Mutating a minibinder against the endonuclease PdeM

The target is PdeM, a ligase-associated DNA damage response endonuclease from Sphingobacterium: MAKKIILNGLEVFLLPQKGLYIPSYEMLVISDWHLGKLNHFRRSGFFVPSPDPQEEFDRLNLILNDLQVKEVVFLGDLFHSSWNEDWEKFKLFVNSYFHKIDFTLTKGNHDILADHHFLQINLKVKEEVILSEGVILSHEPINGLPAYMYNIVGHIHPGCLIETKGRQSFKLPCFHLENRILTMPAFGKFTGLYLMEKSISAKVFAIVNDAVIEV

The starting binder had 94 residues: QSLREMVEEVQRLIRELAEAMSSKSSSESSEEILEELAELLRELAKSQGSSAFALFYFFASDEDGDGSSSDDDDFVYDLEALRNFDFDAFLKLQ

This is the structural model for those sequences.
Amino acid sequence: MAKKIILNGLEVFLLPQKGLYIPSYEMLVISDWHLGKLNHFRRSGFFVPSPDPQEEFDRLNLILNDLQVKEVVFLGDLFHSSWNEDWEKFKLFVNSYFHKIDFTLTKGNHDILADHHFLQINLKVKEEVILSEGVILSHEPINGLPAYMYNIVGHIHPGCLIETKGRQSFKLPCFHLENRILTMPAFGKFTGLYLMEKSISAKVFAIVNDAVIEV
Amino acid sequence: QSLREMVEEVQRLIRELAEAMSSKSSSESSEEILEELAELLRELAKSQGSSAFALFYFFASDEDGDGSSSDDDDFVYDLEALRNFDFDAFLKLQ
């Protein structure tokens, strides 16, 4: 169950699949996929088998089948490492949508943009994407924007904390909106969460199972 | 109760939580489900050994390693990781 919000009159849907959809542009936005990342359960002593990389592609394909999408924008941190078999799957995935869907990456500090594998796919690289409603897409917040503009970003992998009466708490991925900066959850599995400080001026949209819920 | 049954019950409660939180009339239901989840996870933590306890702990951070401070000895569970836990895949590696 998606959540609709309005940014300078622009309708935007927050997706429980960790994406953002802008119907008037037929645009899907996802962030921080970190394709090829395996590794952070070791700190808990908990072992999970290697994540199924097909789940992430299947999730994206389901979104693209359900929605009218002409462009996918990746908000940086698309790949975790250099070339591997997940990169080849990504290349095949992008090429299967040739002439149907345009793919754009807003460059982050950790993206491997000079890798010769990028030259083999139809992927545009930009510093940012500007929409006519004064909404701008980038990897990180842009300093010095006019006060009326909204900035949709990724990078920090926002999470929120739900407390119980006891000593136990639960953390969830979320979309976080404060000071006209909308921060997206990371698309990739096992990416970690940065717990956002509670603030009276923030709107927090947590992902619980298959729903996006303002908390 | 087997470990599998406890994991399946945790995952069922997470689905019910999403439904309750989506309902405008159900803030009390959400609290009850969260407390039931917390109780079930406490029972799991009381089971044998730290390895059973580790099944439901995730401390995944490669940004700063200190994402937020907790006040006391609070336990923080990653709800998405619990929801997505594949018990059958886990057993194949034992």
């Amino acid at each position: 169950m998606a959540k609709k919000i309005i940014l300078n009159g622009l309708e935007v849907f927050l997706l429980p699949q960790k994406g953002l959809y802008i119907p008037s542009y037929e645009m899907l936005v996802i962030s921080d996929w970190h394709l090829g990342k395996l590794n952070h359960f070791r700190r808990s002593g908990f072992f999970v088998p290697s994540p199924d990389p097909q789940e992430e592609f299947d999730r994206l394909n389901l979104i693209l089948n359900d929605l009218q999408v002409k462009e996918v924008v990746f908000l940086g941190d698309l790949f975790h490492s250099s070339w591997n078999e997940d990169w080849e799957k990504f290349k095949l995935f992008v090429n299967s949508y040739f002439h149907k869907i345009d793919f754009t990456l807003t460059k982050g500090n950790h993206d491997i943009l000079a890798d010769h594998h990028f030259l083999q796919i139809n992927l545009k690289v930009k510093e940012e994407v500007i929409l006519s409603e004064g909404v701008i897409l980038s990897h990180e917040p842009i300093n010095g924007l006019p006060a009326y503009m909204y900035n949709i970003v990724g990078h920090i992998h926002p999470g929120c904390l739900i407390e119980t009466k006891g000593r136990q708490s639960f953390k969830l991925p979320c979309f976080h909106l404060e000071n006209r900066i909308l921060t997206m959850p990371a698309f990739g599995k096992f990416t970690g969460l940065y717990l956002m400080e509670k603030s009276i001026s923030a709107k927090v949209f947590a992902i619980v199972n298959d729903a996006v819920i303002e908390v | 109760q087997s470990l599998r049954e406890m994991v399946e019950e945790v995952q069922r409660l997470i689905r019910e939580l999403a439904e309750a939180m989506s309902s405008k009339s159900s803030s009390e239901s959400s609290e009850e489900i969260l407390e039931e989840l917390a109780e079930l996870l406490r029972e799991l933590a009381k089971s044998q050994g730290s390895s059973a306890f580790a099944l439901f702990y995730f401390f995944a951070s490669d940004e700063d390693g200190d994402g937020s401070s907790s006040d006391d000895d609070d336990f923080v569970y990653d709800l998405e990781a619990l929801r997505n836990f594949d018990f059958d895949a886990f057993l194949k590696l034992q």

The site centred on the target's strand from S169 to P173. The binder's short strand paired with it, while binder helices 2 and 4 covered the target's F170. Helix 1 lay against the target's V208 and I213, and helices 3 and 5 met the target's stretch from F41 to P49. All structures and outcomes here were predicted by computation, and none was measured. Each trial mutated the working design, meaning the best binder so far, and was compared with it.

Trial 1 combined R42L, E63W, F85Y and A89D, and the predicted effect was negative. The binder's L42 and D89 only grazed the target's Q168 and P49, which their predecessors had rested against. W63 lost the glutamate's hydrogen bond to the target's H157, and position 85 stayed uninvolved. Several contacts faded with nothing gained, so no single mutation can be blamed.

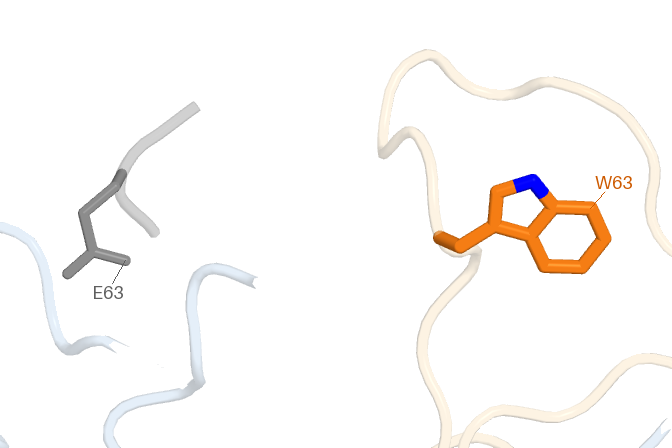
E63W, with the old binder laid onto the new pose and no target residue near enough to draw; close-ups show old side chains in gray, new ones in orange and target residues in blue. The close-ups each come from a single predicted structure, whose polar contacts are dashed; the description keeps to bonds found in a majority of the models.

With L55F, F75H, D78V and F90W, trial 2 was predicted to bind far more weakly. Previously, the binder's L55 had touched the target's F46, F75 and D78 had met the target strand, and F90 had skimmed the target's F47 and P49. The variant could not be placed reliably, leaving the cause unknown.

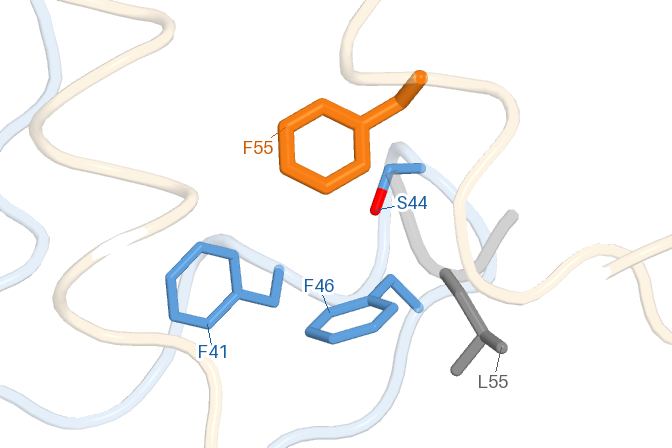
L55F near the target's F41, S44 and F46, with the variant laid onto the earlier design's pose.

Trial 3 introduced A38V, D62S, F75W and L93A, and predicted affinity decreased. The binder's V38 added contact with the target's F170, and W75 kept the backbone pairing with S169. However, the shorter S62 and A93 lost the target's H40 and P49, respectively, and the binder's E35 lost its hydrogen bond to the target's K165 backbone. These losses may have outweighed the gains.

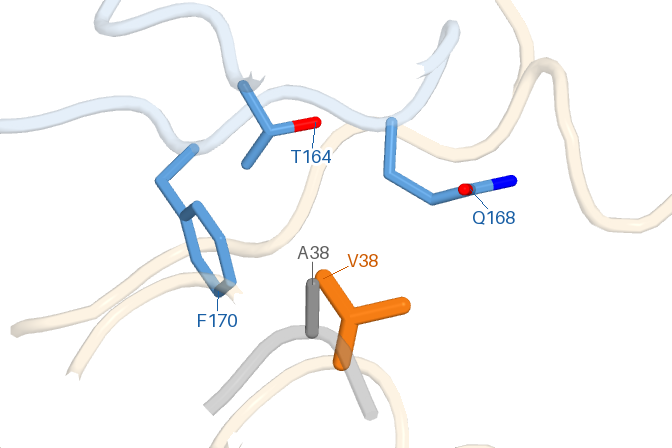
A38V with the target's T164, Q168 and F170.

L37M, alone in trial 4, had a positive predicted effect and entered the working design. Both residues lay against the target's F170 from helix 2, so the contacts do not explain the gain. Methionine is unbranched and flexible, and may have fitted the aromatic ring more comfortably.

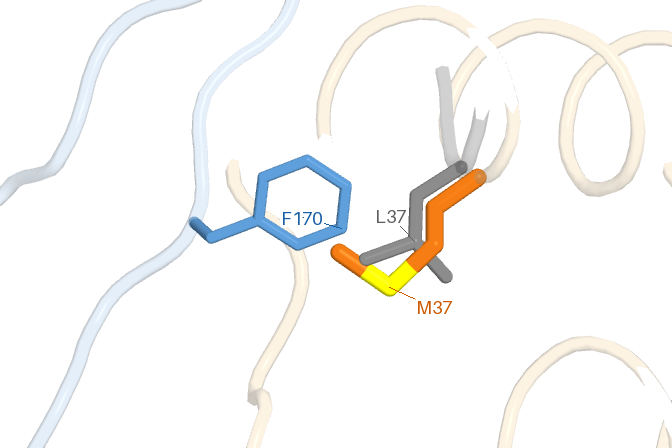
L37M beside the target's F170.

Trial 5 paired E35F with R42A and was predicted to bind worse. In the working design, these helix 2 residues hydrogen-bonded to the target's K165 backbone and Q168, respectively. Neither new side chain can form such bonds, and both lost contact. A new salt bridge from the binder's E31 to the target's K165 apparently did not compensate.

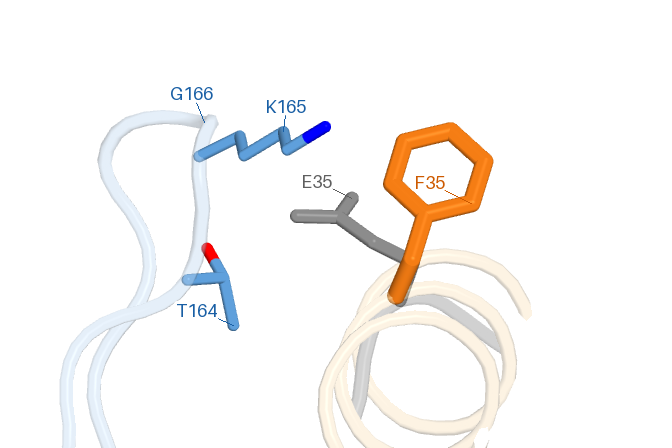
E35F by the target's T164, K165 and G166.

For M37K and F90Y, in trial 6, predicted affinity decreased sharply. The original residues had touched the target's F170 and F47, respectively, and the variant had no dependable placement. A charge or a hydroxyl could be costly to bury against these rings, though the two effects cannot be separated.

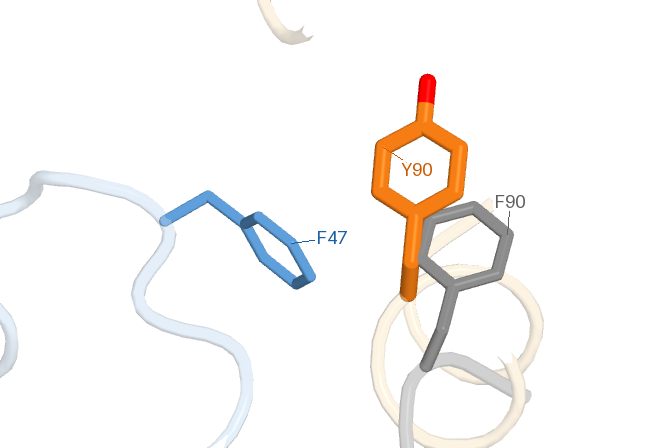
F90Y and the target's F47.

Trial 7 made E35S, A38L, S61A and F90R, with a strongly negative predicted effect. The binder's L38 reached beyond the target's Q168 to T164 and F170. Meanwhile, S35 and A61 lost hydrogen bonds to the target's K165 and K171, and R90 left the target's F47. Extra hydrophobic contact in one place seemingly could not repay losses across the site.

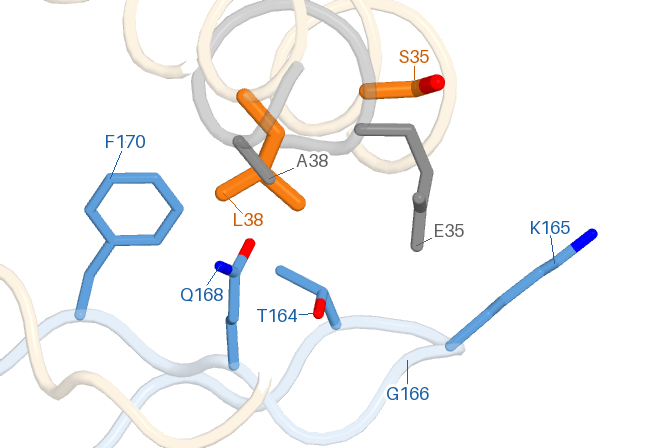
A38L and E35S with the target's T164, K165, G166, Q168 and F170.

Trial 8 brought together Y57Q, F75W, Y77F and N84E and was predicted to bind more tightly, so all four were carried forward. The binder's E84, in helix 4, formed a salt bridge with the target's K189, where asparagine had made no lasting contact. F77 gave up tyrosine's hydrogen bond to the target's Q168 but still lay against Q168 and F170. Backbone pairing survived at positions 75 and 77, and position 57 remained unengaged. The salt bridge is a plausible contributor, but it was never isolated.

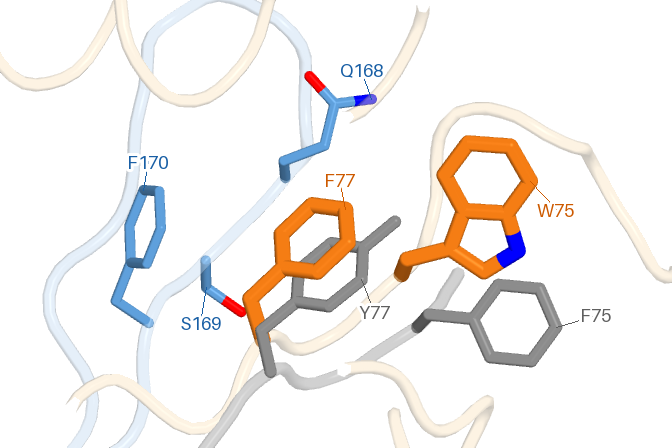
Y77F and F75W along the target's Q168, S169 and F170.

Trial 9 tested I14L in helix 1, and predicted affinity decreased. Either residue only brushed the target's V208 and N209, so the contacts offer no explanation. The altered branching might have affected the binder's own core.

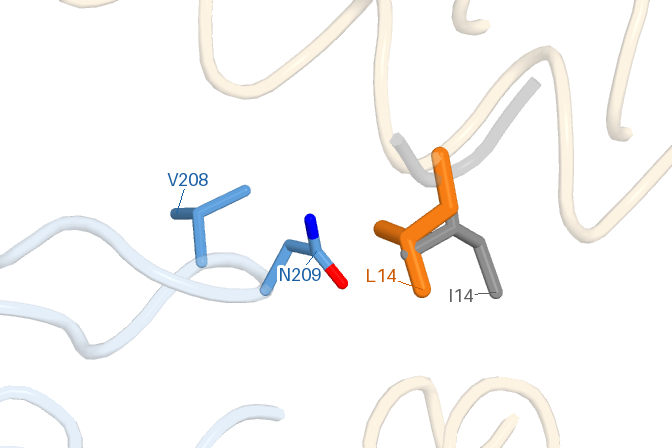
I14L near the target's V208 and N209.

E31Q and Q94N made up trial 10, which was predicted to bind better and became the working design. The binder's Q31 stayed against the target's K165, although the salt bridge was gone. At the C terminus, previously unengaged, N94 touched the target's F46 and hydrogen-bonded to the F47 backbone. In helix 3, S50 and S51 also gained contact with the target's F46, and A54 with its R43. Closer seating on this patch may explain the gain, which belongs to the two mutations jointly.

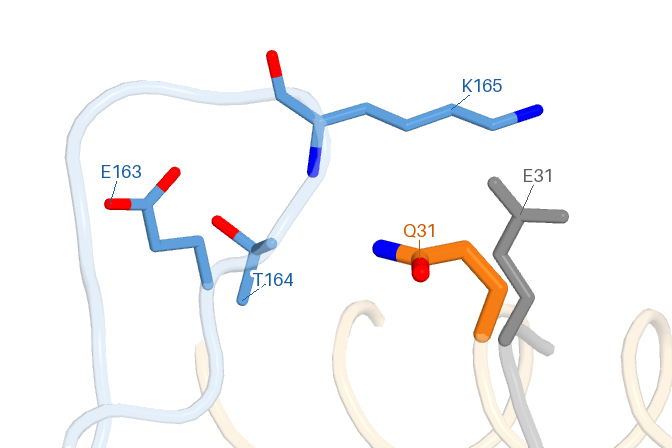
E31Q with the target's E163, T164 and K165.

In trial 11, S22L left predicted affinity essentially unchanged and was not kept. The serine in helix 1 had grazed the target's A211 and I213, whereas leucine settled against both and reached the target's M1. Hydrophobic neighbours should suit leucine, but more contact brought no evident benefit.

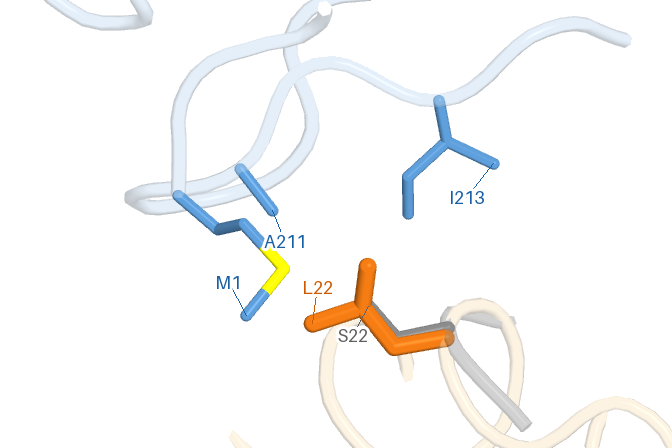
S22L beside the target's M1, A211 and I213.

Trial 12 combined S22L with F53R, and the predicted effect was neutral. The binder's L22 made the same contacts as in trial 11. R53, in helix 3, kept phenylalanine's contact with the target's S44 and added a hydrogen bond to it, while the binder's F85 lost the target's V48. These changes may have cancelled, or simply mattered little. The working design stood.

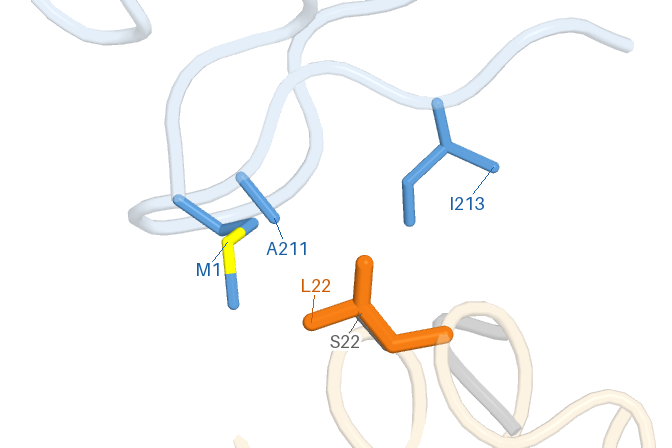
S22L in trial 12, with the target's M1, A211 and I213.

With L34W, trial 13 was predicted to bind more weakly. The tryptophan in helix 2 retained leucine's contacts with the target's I162 and F170 and added L172. Around it, the binder's M21 lost the target's I162, E35 lost its hydrogen bond to the G166 backbone, and S50 lost F46. Although helix 2 gained other contacts, the large ring probably shifted an already snug interface.

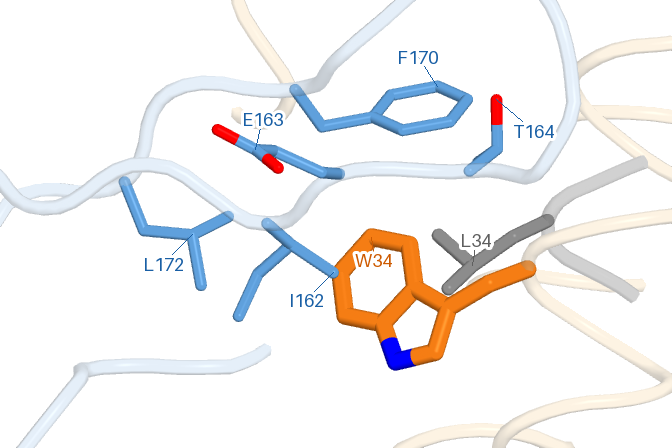
L34W among the target's I162, E163, T164, F170 and L172.

Trial 14 made M21A, D72S, F77L and R83K, and predicted affinity decreased greatly. The binder's M21 had covered the target's I162 and I213, F77 had lain on Q168 and F170, R83 had hydrogen-bonded to N209, and D72 had skimmed R167. Shrinking two hydrophobic side chains may have removed important support, but the variant's position was too uncertain to tell.

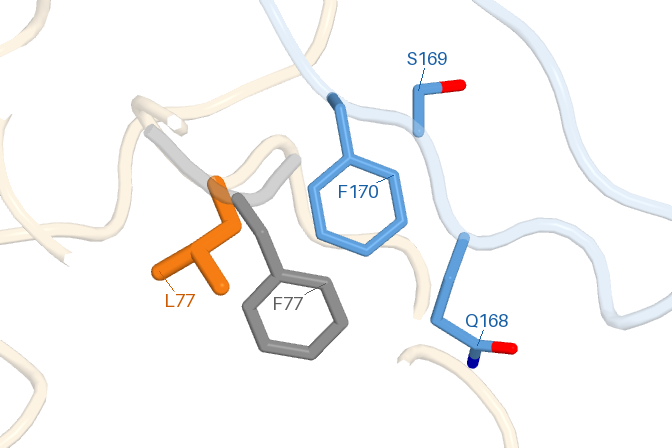
F77L with the target's Q168, S169 and F170.

The predicted effect of L41M, L79Y, L82I and L93D, in trial 15, was strongly negative. The binder's Y79 kept its contacts along the target strand and added a hydrogen bond to the target's N209. Yet M41 lost the target's F170, and I82 only grazed it. D93 put a charge by the target's nonpolar F47 and P49, retaining little contact with them and losing H40. Weakening both hydrophobic patches together is a likely explanation.

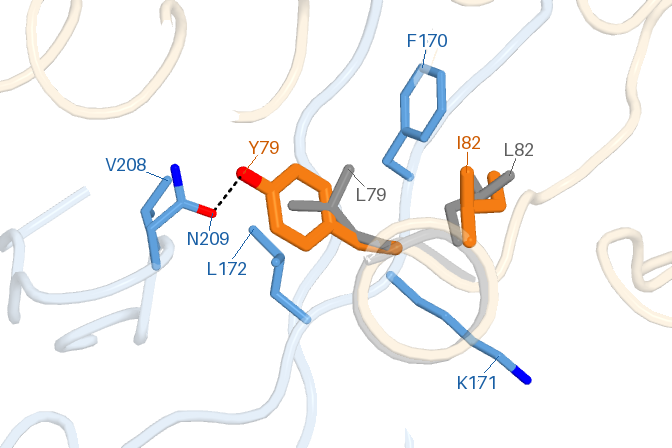
L79Y and L82I with the target's F170, K171, L172, V208 and N209.

Trial 16 carried E35K, S50P, S70D and R83K and was predicted to bind much worse. The binder's K35 lost the hydrogen bonds to the target's K165 and G166 backbone, as might be expected when a donor replaces an acceptor. K83 still touched the target's N209 but lacked arginine's hydrogen bond. P50 left the target's F46, and position 70 stayed uninvolved. The lost hydrogen bonds are plausible causes, though none was tested alone.

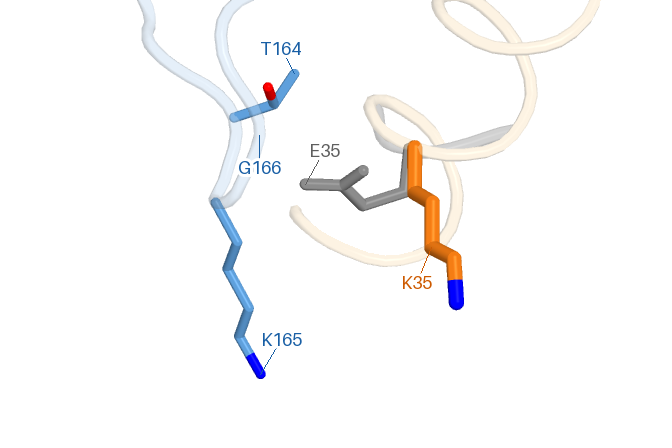
E35K by the target's T164, K165 and G166.

Predicted affinity decreased with I14L and D73V in trial 17. The binder's L14 again only brushed the target's V208 and N209. In the loop before the binder's strand, V73 lost a backbone hydrogen bond to the target's Q168 and most of the contact with R167, whose positive charge should suit aspartate. Since I14L was unfavorable alone, the share of D73V is unclear.

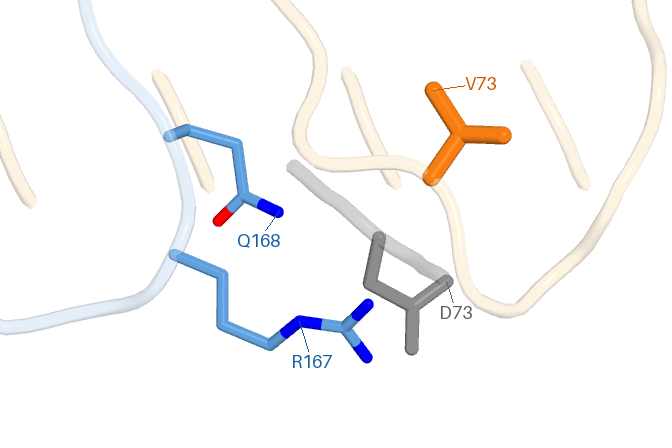
D73V near the target's R167 and Q168.

Trial 18 joined S22L to S50P, with no appreciable change in predicted affinity, and was not kept. The binder's L22 again met the target's M1, A211 and I213, while a few contacts slipped elsewhere. This time P50 stayed against the target's F46, suggesting that proline alone did not account for the large drop in trial 16.

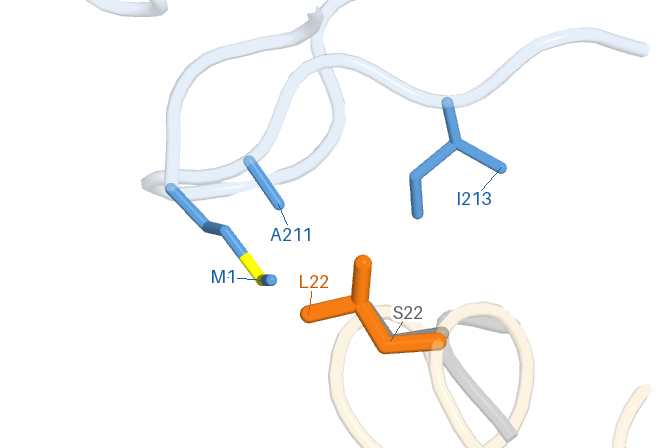
S22L in trial 18, with the target's M1, A211 and I213.

The best design overall came from trial 10 and carried E31Q, L37M, Y57Q, F75W, Y77F, N84E and Q94N. It had a confidently modelled interface and was predicted to bind far more tightly than the start: QSLREMVEEVQRLIRELAEAMSSKSSSESSQEILEEMAELLRELAKSQGSSAFALFQFFASDEDGDGSSSDDDDWVFDLEALREFDFDAFLKLN

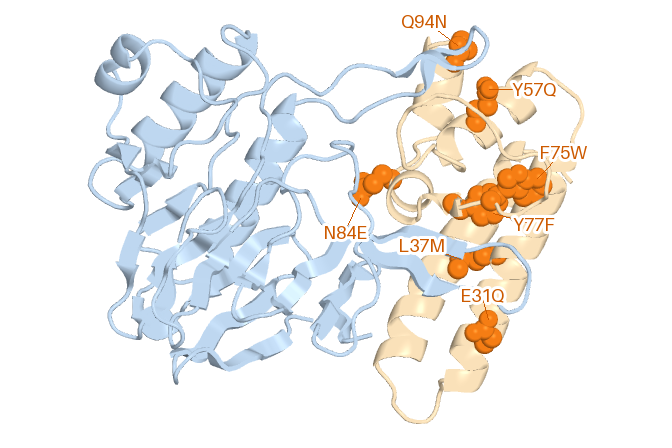
The final complex, with the target in pale blue, the binder in pale orange and side chains that differ from the start as orange spheres.

The predictions favor a binder that pairs its backbone with the target's S169 and K171, through positions 75, 77 and 79, and surrounds the target's F170 with well-fitted hydrophobic side chains. Here those were L34, M37, L41, F77, L79 and L82, with methionine at 37 the only gain traced to a single mutation. They also favor nonpolar cover for the target's F41 to P49 stretch, from the binder's F58, F85, F90 and L93, with N94 bonding to the target backbone. The binder's L17, A18 and M21 supplied similar cover for the target's V208, I162 and I213.

Around these patches, the favored design had polar partners: the binder's E35 for the target's K165 and G166 backbone, R42 for Q168, R83 for N209, and E80 and E84 for K18 and K189. Most evidence for these came from modelled contacts or grouped mutations, so individual contributions remain uncertain.

The predictions argue against tryptophan at binder position 34 and leucine at 14. More tentatively, they disfavor charges against the target's aromatic patches, and replacing the binder's E35, R42, R83 or F90. Extra contact alone, as with leucine at 22, was not enough to raise predicted affinity.